The binder covered a surface made mostly of loops, with helices alongside, on a nucleotidyltransferase domain-containing protein from Rhodobacterales. This surface mixed aromatic and aliphatic side chains with charged groups and exposed backbone. The binder was a helical miniprotein of 79 residues.

Target sequence: MASAKFVKDLLEDIRQLGCRVWLDGGWGVDALLRQQTRAHGDVDIVLEARCVGRVCDRLRSNGFAPAPTVDACDWNFVFAREHSERVDFHVVTFDATGRGIYGPPENGAFYPADAFTGQGSVGGVPVACMSATFQVANRVGYPLRPQDYHDLRALRSAFGICADARG

Starting binder: MIEKIEERMNRINMPMHRLLRRMLKGLEASVEPSDTAEEILEKFEKQLEKYPEIRERYSERFLEDVREQIKKALEEEQQ

Predicted complex (target, then binder):
């Protein structure tokens, strides 16, 4: 399981390299809530393409290595050390309007600019994270896992986000 | 019809595709056996109106590719 101490140390290392990083996924939800509400298997981060080399070099020097995944690509991959410390990378390039272009521009997919406005904490330390509205919108669909329903309930309650009525 | 769109979404490897999948499943559920390609494309546009967040996450070029895949799938079924 990825602990709060691991998350804090990881994000501090990345910030010390002069890199912007946003906590995403389940840890991103708990950061928004400013408390750990459940166990997390991985740490999901969003990182600028220009920083990938530096961050990956720092992780390698700390014993991390690429973990094989079926769908690994240059903009989505995992680094791991020990059986429980896994970092899932999502790589973006920001455009002039603040959107995060995900992978090659021809894929036609991007994170909306307001996704990068989240602020939270892990273990009492302030962290940047994906916004509550982005995290909720990202959990509208099929299939949802039990942890997705958990996170969705917590976000809706904490931020007053209404249930999606669109059929 | 949706299978090729899902293949492309999987290559992008992005969790936010759940919203797009919900929209596409809603489209699939609304399609009648007698619908023409034009009628299905009109239903697609109505789904886009219900999910304005989709245009915030996918380019117009991506959405045009989706329309083309809908057209191609119907042409194959009508042979």
């Amino acid at each position: 399981m990825a602990s709060a101490k691991f998350v804090k140390d990881l994000l501090e290392d990345i910030r010390q390299l002069g890199c912007r990083v946003w906590l995403d996924g389940g840890w991103g939800v708990d950061a928004l809530l400013r408390q750990q509400t459940r166990a997390h298997g991985d740490v999901d981060i969003v990182l600028e393409a220009r920083c990938v080399g530096r961050v990956c070099d720092r992780l390698r020097s700390n014993g991390f290595a690429p973990a094989p995944t079926v769908d690994a690509c240059d903009w989505n991959f995992v680094f791991a050390r020990e059986h429980s410390e896994r970092v899932d990378f999502h790589v973006v390039t920001f455009d002039a309007t603040g959107r995060g272009i995900y992978g090659p521009p021809e894929n036609g997919a991007f994170y909306p600019a307001d996704a990068f406005t989240g602020q939270g904490s892990v273990g009492g330390v302030p962290v940047a994270c994906m916004s509550a509205t982005f995290q909720v919108a990202n959990r509208v669909g099929y299939p949802l896992r039990p942890q997705d329903y958990h996170d969705l309930r917590a976000l809706r309650s904490a931020f007053g986000i209404c249930a999606d009525a669109r059929g | 019809m949706i299978e090729k769109i899902e293949e492309r979404m999987n290559r992008i490897n992005m969790p936010m595709h759940r919203l797009l999948r919900r929209m596409l499943k809603g489209l699939e559920a609304s399609v009648e056996p007698s619908d023409t390609a034009e009628e299905i494309l009109e239903k697609f546009e109505k789904q886009l109106e219900k999910y304005p967040e989709i245009r915030e996450r996918y380019s117009e070029r991506f959405l045009e590719d989706v329309r083309e895949q809908i057209k191609k799938a119907l042409e194959e079924e009508q042979q």

All structures and binding effects here were predicted by a model, and experiments might show otherwise. Each trial was made on the best design so far, called the reference, and compared with it.

## Trial 1: R57E

The replacement R57E, in the binder's fourth helix, was predicted to weaken binding greatly. Arg57 had packed against target Phe134, hydrogen-bonded to Asn138 and formed a backbone-to-backbone hydrogen bond with Phe110. The variant could not be placed reliably on the target. Glutamate is shorter and its side chain cannot donate hydrogen bonds, so it probably could not take over arginine's role.

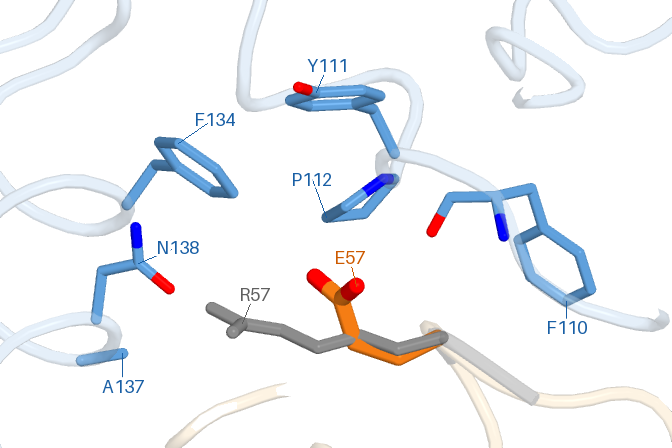
R57E laid onto the reference pose near target Phe110, Phe134 and Asn138, with the old side chain gray, the new one orange and target residues blue. Each close-up shows one of several predicted models, with close polar atoms joined by dashes; a bond that most other predictions lack is treated as absent in the text.

## Trial 2: I12T and P15G

With I12T in the first helix and P15G in the following loop, predicted affinity was far lower. Ile12 had rested on target Asn107, while Pro15 only grazed His90 and Asn138. No dependable pose emerged. Threonine offers less nonpolar surface and glycine loosens a backbone, but their effects could not be separated.

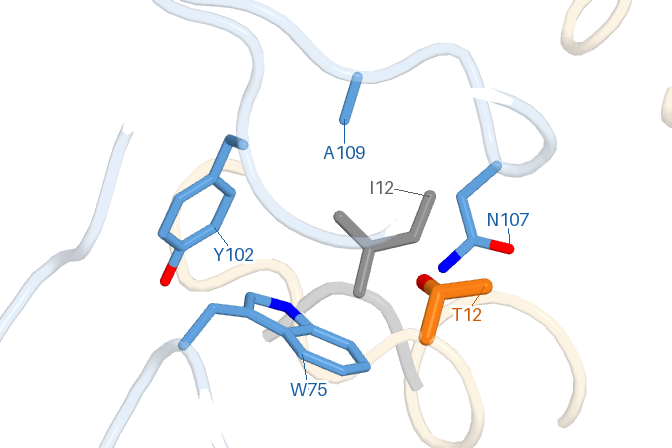
I12T with target Trp75, Tyr102, Asn107 and Ala109.

## Trial 3: N13T

N13T, in the same binder loop, gave a much lower predicted affinity. Asn13 had no persistent contact with the target, and the variant's position was uncertain, so contacts did not explain the result. A branched threonine may have disfavored a loop shape open to asparagine.

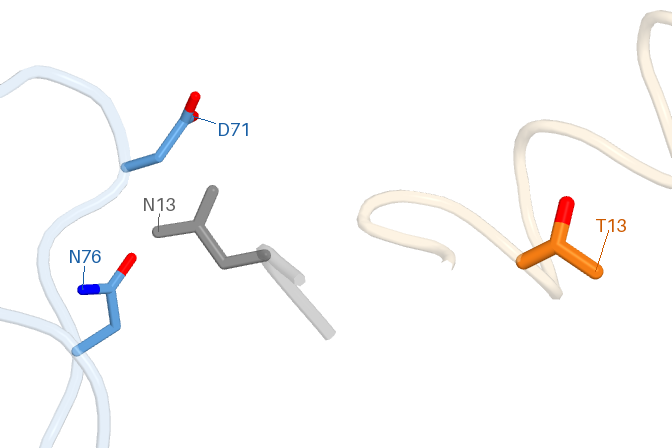
N13T laid onto the reference pose near target Asp71 and Asn76.

## Trial 4: M14R

The loop replacement M14R left predicted affinity about the same. Met14 had only brushed target Tyr102. Arginine packed against target Asp71 and hydrogen-bonded to its backbone and to Asn76. These bonds may merely have repaid the cost of taking a charged group out of water. The starting design remained the reference.

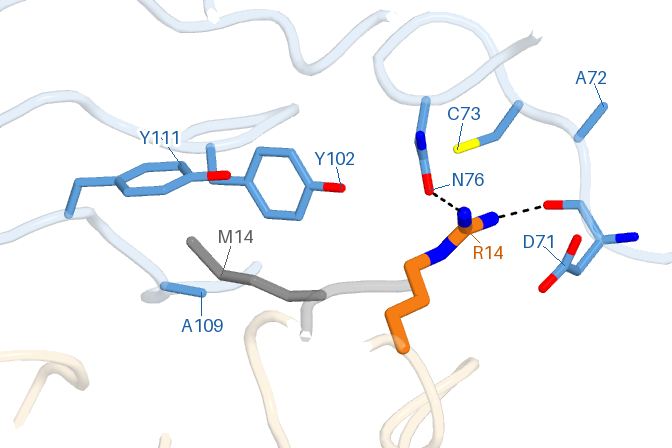
M14R with target Asp71, Asn76 and Tyr102.

## Trial 5: R61M

R61M, in the fifth helix, was predicted to weaken binding. Arg61 had lain against target Glu106 and hydrogen-bonded to its backbone. The variant's placement was unreliable, but methionine has no comparable donor group, and losing that bond was a plausible cause.

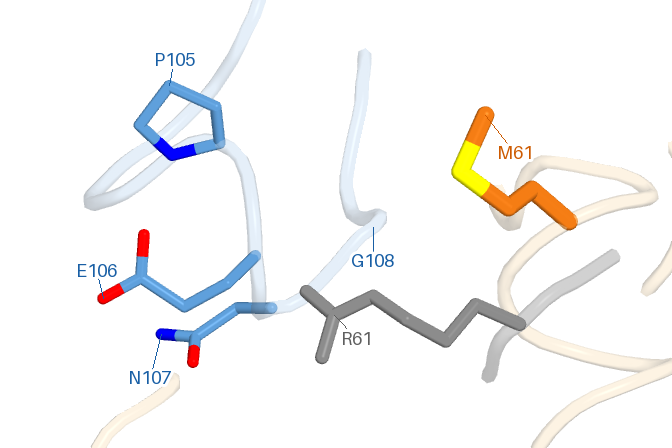
R61M with target Pro105, Glu106, Asn107 and Gly108.

## Trial 6: R22W

Predicted affinity was far lower with R22W, in the second helix. Arg22 had packed on target Val140, Gly141 and Asp164, formed a salt bridge with Asp164, and hydrogen-bonded to the backbone of Arg166 and Gly167. The model found no convincing arrangement with tryptophan, whose large, rigid ring may have fitted this site poorly.

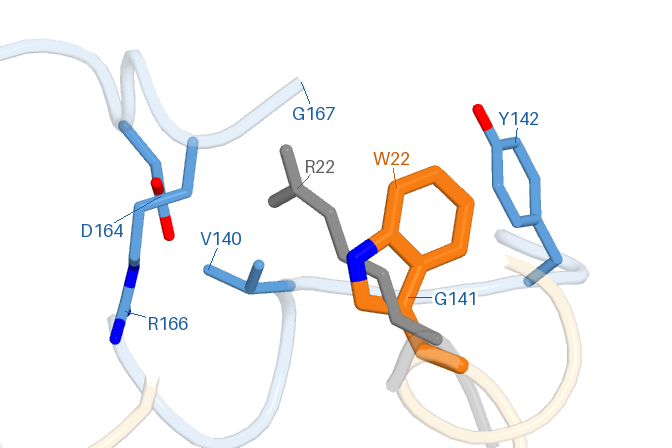
R22W laid onto the reference pose near target Val140, Gly141, Asp164 and Arg166.

## Trial 7: R8I and P15A

Together, R8I in the first helix and P15A in the loop were predicted to weaken binding sharply. Arg8 had made no lasting target contact, and Pro15 only marginal ones. The resulting complex was poorly defined. Losing proline's backbone restraint might have mattered, although a nonpolar residue at position 8 could also have contributed.

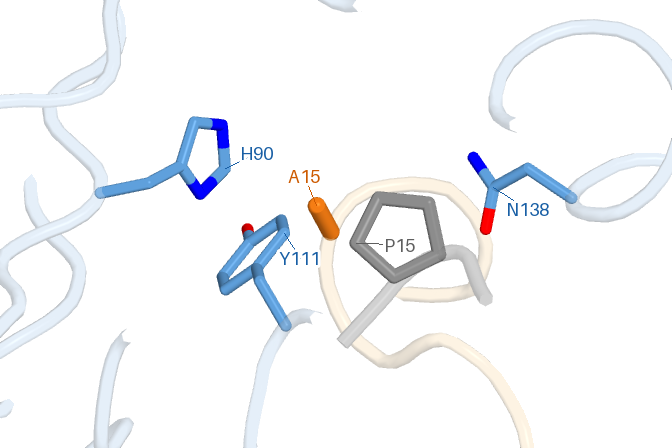
P15A with target His90, Tyr111 and Asn138.

## Trial 8: Y58V

Y58V, in the loop between the fourth and fifth helices, gave a far lower predicted affinity. Tyr58 had packed against target Ala109, and the variant had no trustworthy pose. Valine was probably too short to supply the packing of an aromatic ring, whether against the target or within the binder.

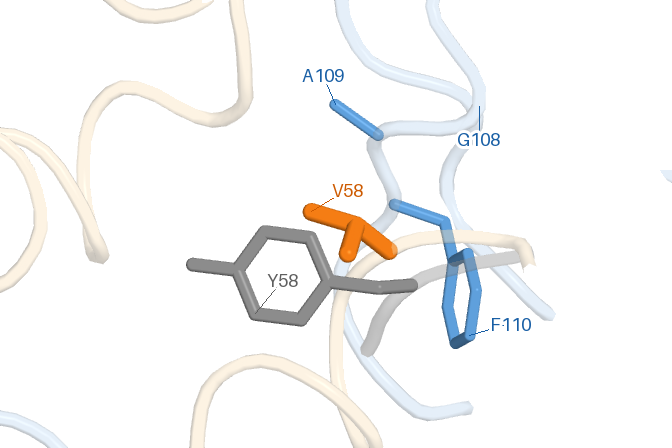
Y58V with target Gly108, Ala109 and Phe110.

## Trial 9: R22Q

The replacement R22Q was predicted to weaken binding greatly. Neutral glutamine could not keep the salt bridge from Arg22 to target Asp164, and no well-defined pose showed what it did instead. It apparently gave up arginine's interactions without finding a good fit of its own.

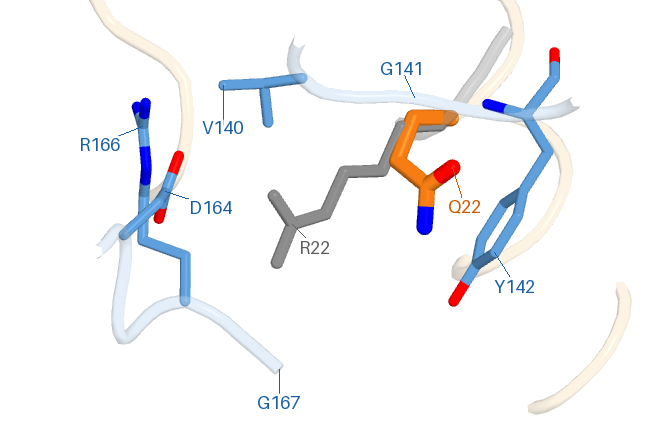
R22Q laid onto the reference pose near target Gly141, Asp164, Arg166 and Gly167.

## Trial 10: R21W and R57E

Combining R21W in the second helix with R57E left predicted affinity far lower. Arg21 had made only glancing contact with target Tyr142, whereas Arg57 had engaged Phe110, Phe134 and Asn138. The binder's position was again uncertain. R57E alone had caused a large loss, so this trial showed only that Trp21 did not rescue it.

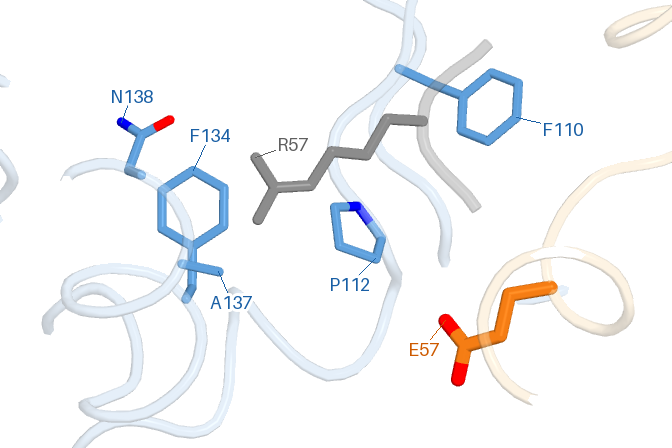
R57E laid onto the reference pose near target Phe110, Phe134 and Asn138.

## Trial 11: P15N

With P15N alone, predicted affinity was much lower. Pro15 had scarcely reached target His90 and Asn138, and the asparagine variant could not be positioned with confidence. All three variants lacking this proline had fared badly, and this one isolated the position. The ring probably mattered by holding the binder's loop in shape.

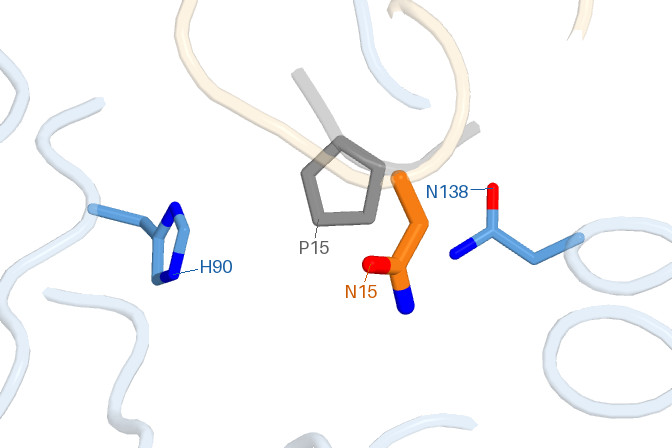
P15N with target His90 and Asn138.

## Trial 12: E56F

E56F, in the fourth helix, was predicted to weaken binding severely. Glu56 had sat at the fringe of target Phe110 and Pro112. Despite these nonpolar neighbors, phenylalanine produced no reliable complex. The slight original contacts did not explain the loss, though the ring might have crowded the region around binder Arg57.

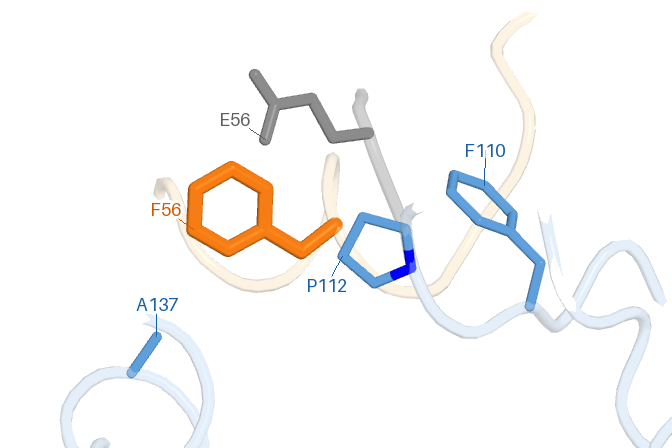
E56F with target Phe110, Pro112 and Ala137.

## Trial 13: R22N

R22N was predicted to strengthen binding greatly. Asn22 gave up arginine's salt bridge and hydrogen bonds and packed against target Gly141 and Tyr142. Elsewhere, binder Tyr51 gained a hydrogen bond to the backbone of target Arg166. Since glutamine and tryptophan had both lowered predicted affinity, removing the charge was not enough. Asparagine's shorter side chain may have let the helix settle more favorably against the target loop. This design became the reference.

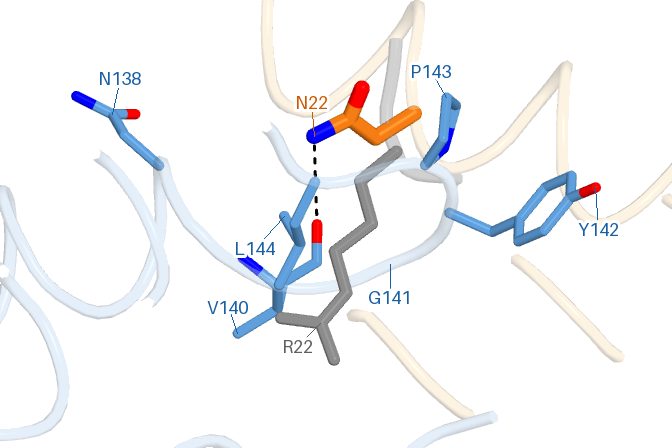
R22N with target Val140, Gly141 and Tyr142, the old binder laid onto the new pose.

## Trial 14: N22I and R57L

Against the new reference, N22I with R57L gave a far lower predicted affinity. Asn22 had packed on target Gly141 and Tyr142, and Arg57 had contacted Phe110, Phe134 and Asn138. The variant lacked a credible pose. Leucine could not make arginine's side-chain hydrogen bond, and branched isoleucine may have fitted poorly at position 22, but neither was tested alone. Asn22 and Arg57 were kept.

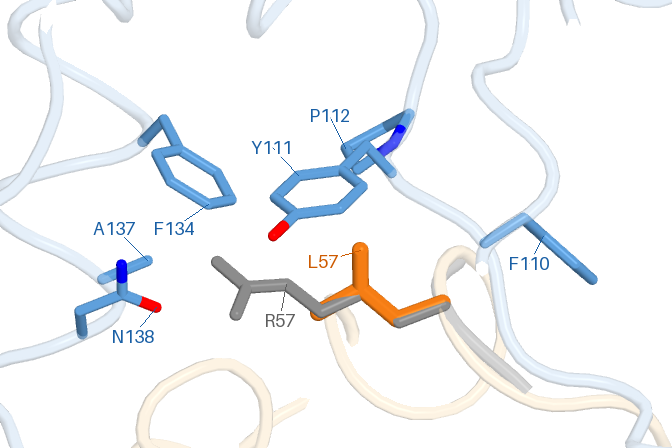
R57L laid onto the reference pose near target Phe110, Phe134 and Asn138.

## Trial 15: D65K and L74I

D65K and L74I, both in the fifth helix, were predicted to strengthen binding greatly. Neither position touched the target consistently, before or after. Binder Arg61 regained the hydrogen bond to the backbone of target Glu106 seen in the starting design. The effect was probably indirect, perhaps through helix packing or charge, and could not be assigned to either replacement. Both were carried forward.

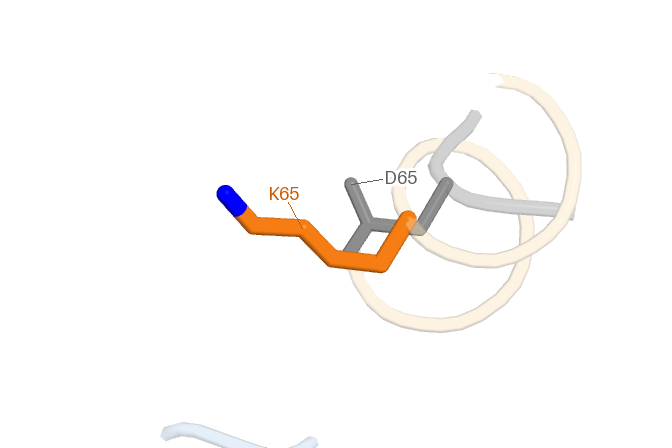
D65K, with no target residue close enough to be drawn.

## The final design and what the target favored

The best design carried R22N, D65K and L74I. Its predicted affinity was far higher than that of the starting binder, and its interface was modelled with confidence.

Final binder: MIEKIEERMNRINMPMHRLLRNMLKGLEASVEPSDTAEEILEKFEKQLEKYPEIRERYSERFLEKVREQIKKAIEEEQQ

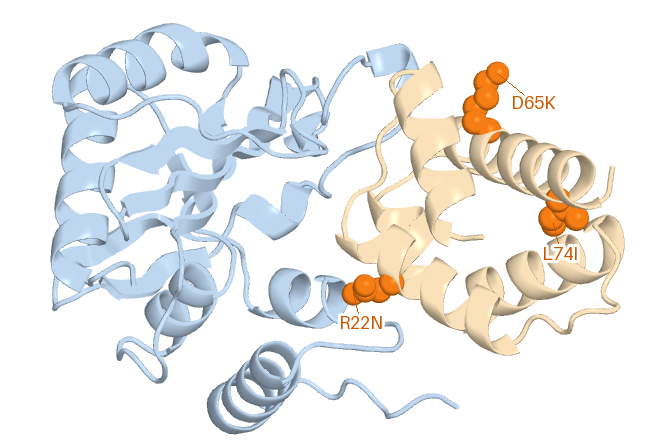
The whole final complex, with the target pale blue, the binder pale orange and the side chains that differ from the start as orange spheres.

The predictions favored a binder whose residues 57 to 62 followed the target segment from Glu106 to Tyr111. Binder Arg57 and Ser59 paired backbone to backbone with target Phe110 and Gly108, while Tyr58 and Phe62 supplied aromatic packing. Arginine suited positions 57 and 61, probably because it combines reach with hydrogen-bond donors. Nearby, binder Tyr51 packed on target Val140, Gly141 and Arg166, and Glu53 formed a salt bridge with Arg166.

Position 22 did best with a short, polar asparagine, although it held no steady contact in the final complex. The first loop favored Asn13 and a rigid Pro15, which finally rested on target Trp75, and position 14 accepted methionine or arginine. Lys65 and Ile74 were favored as a pair.

The predictions argued against glutamate at 57, valine at 58, methionine at 61, phenylalanine at 56, tryptophan or glutamine at 22, threonine at 13 and removal of Pro15. A residue with little target contact was not necessarily free to change.